# Design review: a minibinder for a bacterial acyl-CoA thioesterase

The target is a bacterial acyl-CoA thioesterase.

Target sequence: MPHEMTVRVRGYHCDFYGHVNNARYLELLEEARWQWAESVMDLPAWQAAGFGFVVAGIDIRFRRPAPEGMLLRVCSDIVRLDTKFGVFRQEVLEAEGGRLLAEADVTFAVVDTRTGRALPLEGRADEPFTAWRSLQAGPPAD

Starting binder sequence: SPNEGVSIRIRQVDDPERGPVTLVRVERGDDPPVEVFFPPGSDRAEAARKALDEFRREAAEAAARR

All structures and changes in binding described here come from computation, and none from laboratory measurement.

Design 1. With Val6 to Phe in the binder's first strand, binding is expected to stay level with the starting sequence, which serves as the reference, the best design so far. Both residues form a backbone hydrogen bond with target Phe62 and rest against it. Nearby contacts shuffle, but the ring finds no new partner, and Val6 stays.

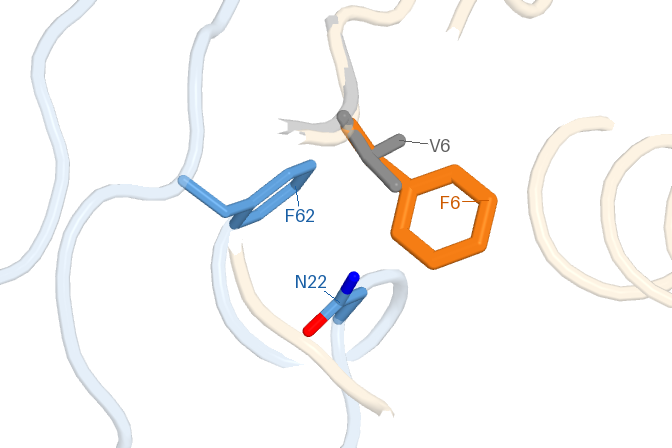
Val6 to Phe beside target Asn22 and Phe62, with the old side chain in gray, the new one in orange and target residues in blue. Throughout, dashed lines are the polar contacts of just the one model drawn; the description keeps to bonds found in a majority of the models.

Design 2. The predicted affinity with Ala45 to Leu, in the binder's first helix, trails that of the reference. Leucine touches the same target residues as alanine, Ala23 and Glu27. Binder Asp43 escapes a like-charge approach to target Glu27, but binder Arg49 now lies near target Arg24. The added bulk may shift the helix unfavorably, so Ala45 stays.

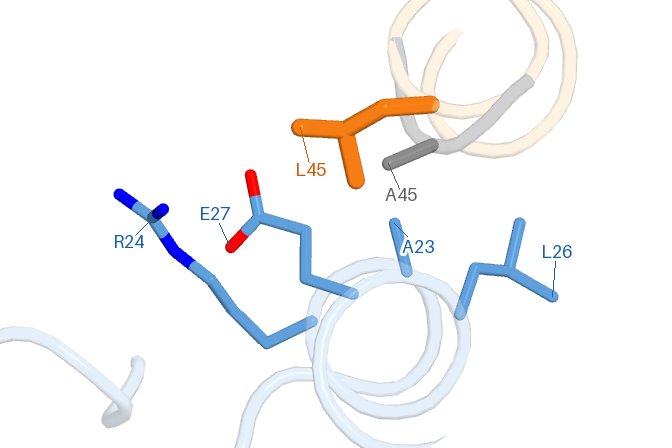
Ala45 to Leu, with target Ala23, Arg24, Leu26 and Glu27.

Design 3. Glu4 to Met, in the binder's N-terminal loop, gives predicted parity with the reference. Glutamate only grazes target Phe62 and Arg63, and methionine does the same while also brushing Pro65. With so little contact, the charge here seems to matter little. The replacement is not kept.

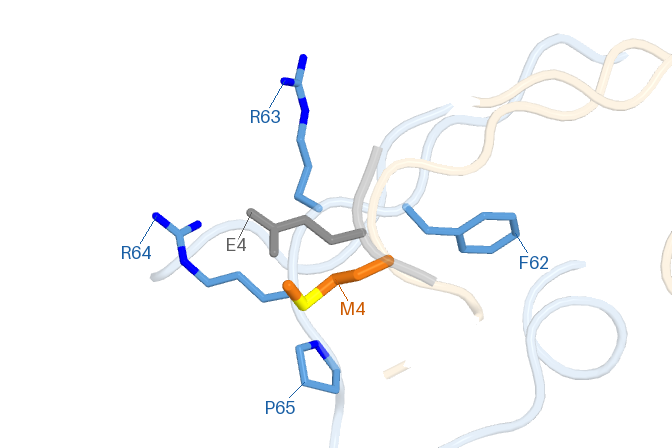
Glu4 to Met, with target Phe62, Arg63, Arg64 and Pro65.

Design 4. I'd call Asn3 to Asp, in the same loop, neutral for predicted binding. Aspartate has nearly the shape of asparagine and preserves both the hydrogen bond and the packing with target Asn22. It also puts a negative charge near target Asp15, at no evident net cost. Asn3 stays.

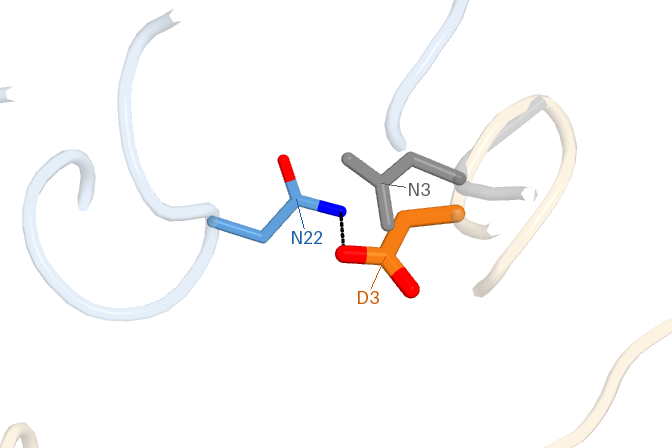
Asn3 to Asp, with target Asn22.

Design 5. Modelling suggests that Ile8 to Ser, in the binder's first strand, greatly weakens the interface. Isoleucine pairs its backbone with target Ile60 and lays its side chain against Ile60 and Phe62. The serine variant cannot be placed reliably on the target, so its contacts are unknown. A small polar group probably leaves this hydrophobic patch uncovered, and Ile8 is retained.

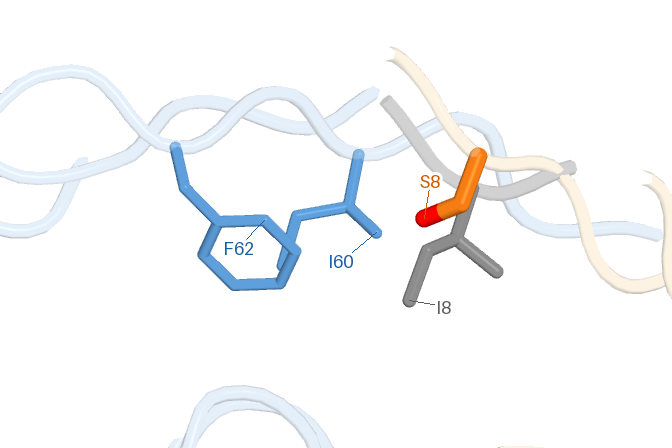
Ile8 to Ser laid onto the reference pose, with target Ile60 and Phe62.

Design 6. For Gln12 to Asn, farther along that strand, computed binding is likely equal to that of the reference. The backbone hydrogen bond with target Ala56 survives, and the shorter amide adds a hydrogen bond to the backbone of target Val55. Binder Ala45 meanwhile loses touch with target Ala23. The extra bond brings no net benefit, and Gln12 stays.

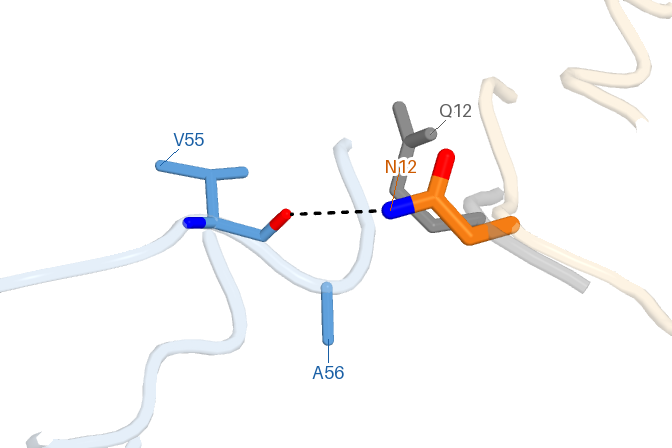
Gln12 to Asn, with target Val55 and Ala56.

Design 7. Once Ser7 to Arg is made in the first strand, binding is expected to increase over the reference. Serine simply lies against target Arg61. Arginine keeps that contact and forms a salt bridge with target Asp59, which binder Arg11 gives up, while binder Ser1 settles against target Pro65. Bridging from position 7 while packing along Arg61 apparently outweighs the closeness of two positive charges. This design becomes the reference.

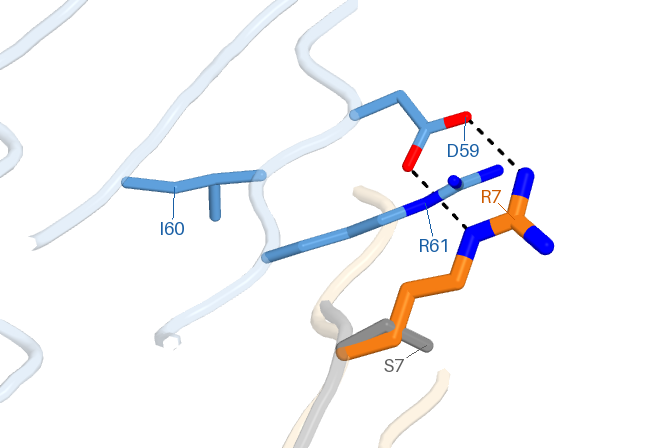
Ser7 to Arg, with target Asp59, Ile60 and Arg61.

Design 8. The predicted affinity with Ile8 to Val about equals that of the new reference. There, isoleucine pairs its backbone with target Ile60 and packs against Phe62. Valine keeps both interactions and also touches the Ile60 side chain, though binder Gln12 and Leu52 lose their packing on target Ala56 and Asn22, respectively. A smaller branched hydrophobe appears sufficient where serine is not, but it offers no gain, and Ile8 stays.

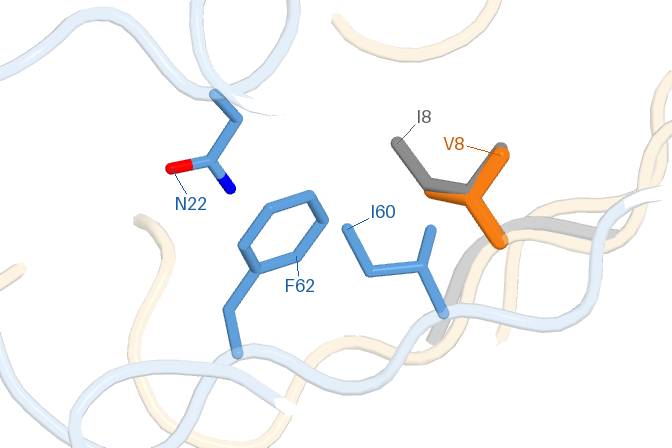
Ile8 to Val, with target Asn22, Ile60 and Phe62.

Design 9. Ala48 to Phe, in the binder's first helix, brings a predicted loss of affinity. Alanine makes only glancing contact with target Ala23 and Leu26. The ring reaches target Leu26 and Ile60, which seem natural hydrophobic partners, but binder Ala45 comes away from target Glu27. The ring may prop the helix away from its seat, and it is not kept.

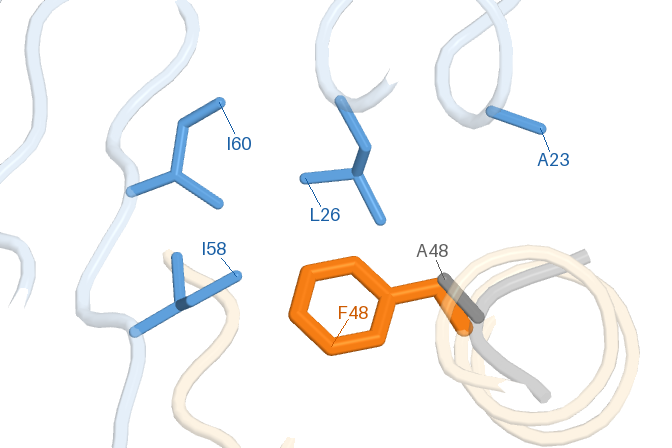
Ala48 to Phe, with target Ala23, Leu26, Ile58 and Ile60.

Design 10. I'd call Ile10 to Arg, in the first strand, a heavy loser for predicted binding. Isoleucine forms a backbone hydrogen bond with target Ile58, and the arginine variant yields no trustworthy placement. Strand side chains alternate sides, so position 10 should share a face with Val6 and Ile8, where a long charged group is probably hard to accommodate. Ile10 stays.

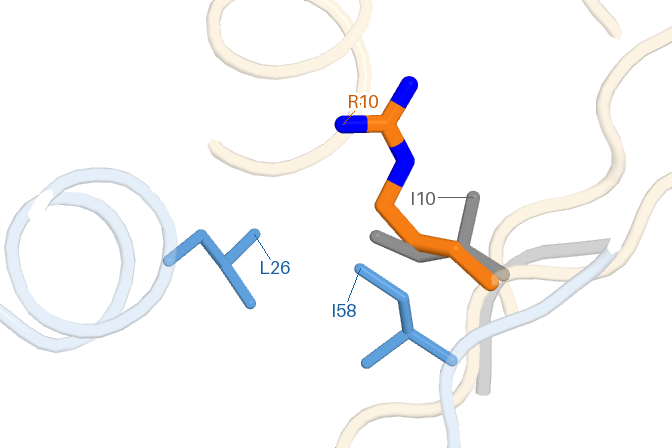
Ile10 to Arg laid onto the reference pose, with target Leu26 and Ile58.

Design 11. Modelling indicates that Ala48 to Gln weakens the interface severely. Where alanine hardly reaches the target, glutamine packs against target Asn22 and Leu26 and hydrogen bonds to the Asn22 backbone. As with phenylalanine, binder Ala45 loses its contact with target Glu27. Both larger residues add contacts and still fare worse, which suggests a shortage of room, and a polar amide beside Leu26 may add to the cost. Ala48 is retained.

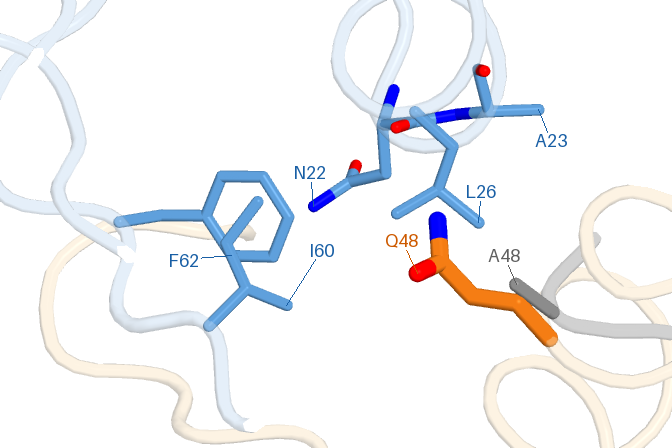
Ala48 to Gln, with target Asn22, Ala23, Leu26, Ile60 and Phe62.

Design 12. For Glu4 to Ile, computed binding is likely on a par with the reference. Isoleucine turns a faint loop contact into packing against target Arg63, Arg64 and Pro65, while binder Ser1 lets go of Pro65. Together with the methionine result, this suggests that hydrophobic contact here earns little. Glu4 stays.

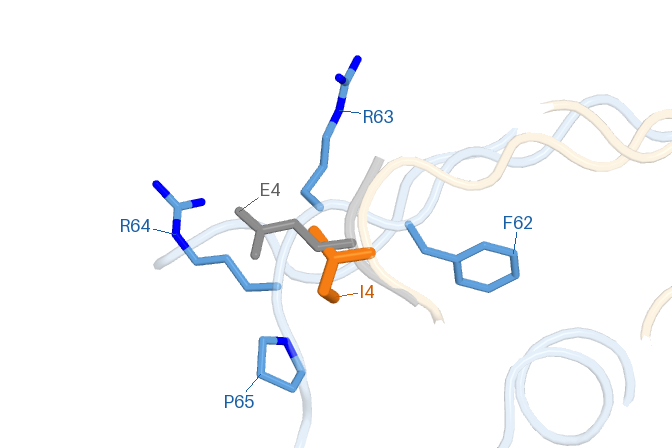
Glu4 to Ile, with target Phe62, Arg63, Arg64 and Pro65.

Design 13. Once Arg7 to Lys is introduced, binding is expected to fall below the reference. Lysine loses both the salt bridge to target Asp59 and the packing against target Arg61, yet remains near the latter's positive charge. Binder Arg9 and Arg11 take up salt bridges with Asp59, and Arg11 bonds to the backbone of target Ile58, without making up the difference. The reach and flat guanidinium group of arginine seem to matter beyond its charge, so Arg7 stays.

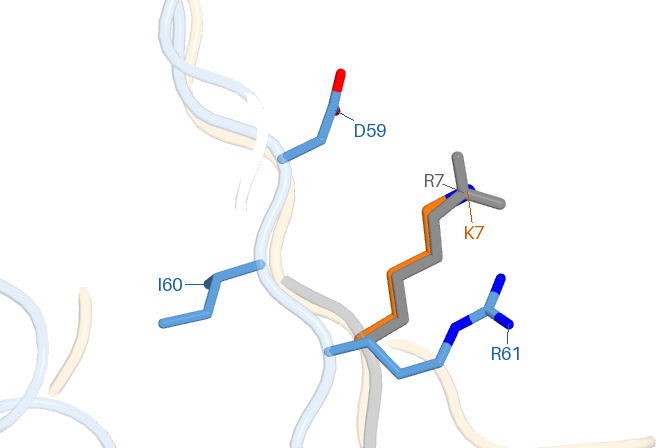
Arg7 to Lys, with target Asp59, Ile60 and Arg61.

Design 14. The predicted affinity with Ile8 to Lys falls far short of the reference. Isoleucine pairs with the backbone of target Ile60 and rests on Phe62, whereas no dependable bound arrangement emerges for lysine. With valine tolerated and both serine and lysine strongly disfavored, this site appears to need a nonpolar side chain. The replacement is dropped.

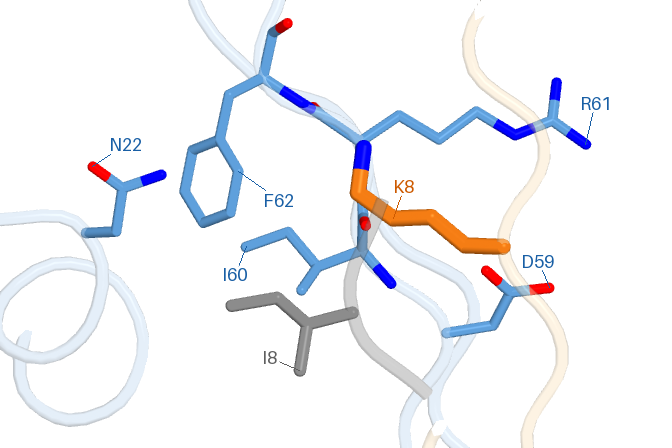
Ile8 to Lys laid onto the reference pose, with target Asn22, Asp59, Ile60, Arg61 and Phe62.

Design 15. Leu52 to Glu, in the binder's first helix, gives a predicted gain in affinity. Leucine can only lean against target Asn22, while glutamate keeps that packing and adds a hydrogen bond to it. A carboxylate is a good acceptor for an asparagine amide, so the gain plausibly comes from giving a polar target residue a polar partner. This design, which also carries Arg7, becomes the reference.

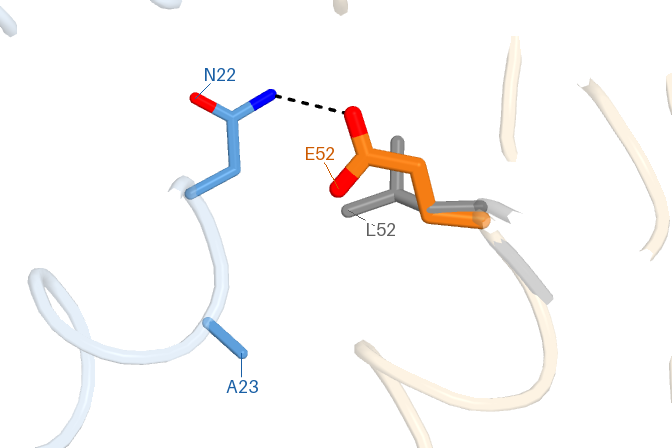
Leu52 to Glu, with target Asn22 and Ala23.

Design 16. I'd call Arg11 to Tyr, in the first strand, neutral for predicted binding. Arginine only skims target Ala56 and Gly57 in the reference, and tyrosine does no more. With target Asp59 served by binder Arg7, the charge at position 11 seems dispensable. The replacement is not carried forward.

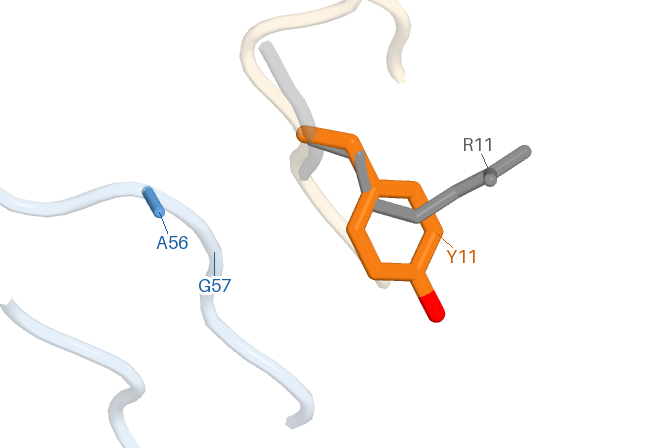
Arg11 to Tyr, with target Ala56 and Gly57.

The best design overall is design 15, which combines Ser7 to Arg with Leu52 to Glu. Its interface is modelled with confidence, and its predicted binding is far better than that of the starting binder.

Final binder sequence: SPNEGVRIRIRQVDDPERGPVTLVRVERGDDPPVEVFFPPGSDRAEAARKAEDEFRREAAEAAARR

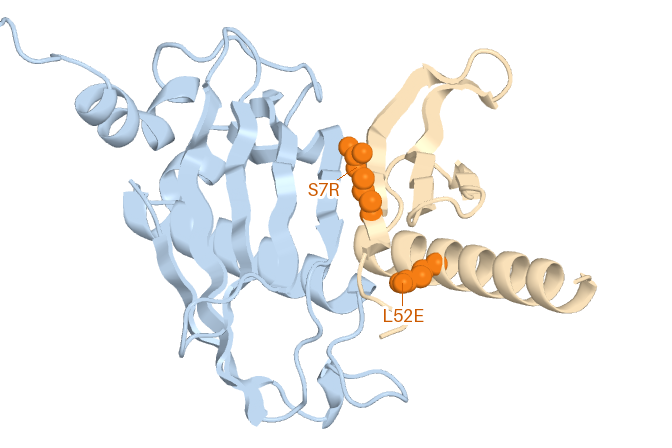
The whole final complex, with the target in pale blue, the binder in pale orange and the side chains that differ from the start as orange spheres.

The predictions favor a binder that lays a strand alongside the target's own, with binder Gly5, Val6, Ile8, Ile10 and Gln12 making backbone hydrogen bonds to target Phe62, Ile60, Ile58 and Ala56. One face of that strand is best kept hydrophobic, with Val or Phe at position 6, Ile or Val at 8, and Ile at 10. On the other face, arginine at position 7 is preferred to serine or lysine for bridging to target Asp59 and packing along Arg61. In the binder's helix, the predictions favor alanine at 45 and 48, facing target Ala23, Leu26 and Glu27, and glutamate at 52 to hydrogen bond with target Asn22. Binder positions 3, 4, 11 and 12 accept the replacements tried with little predicted change. The things to avoid are polar or charged side chains at binder position 8, arginine at 10, and added bulk at 45 or 48, even when it creates new contacts.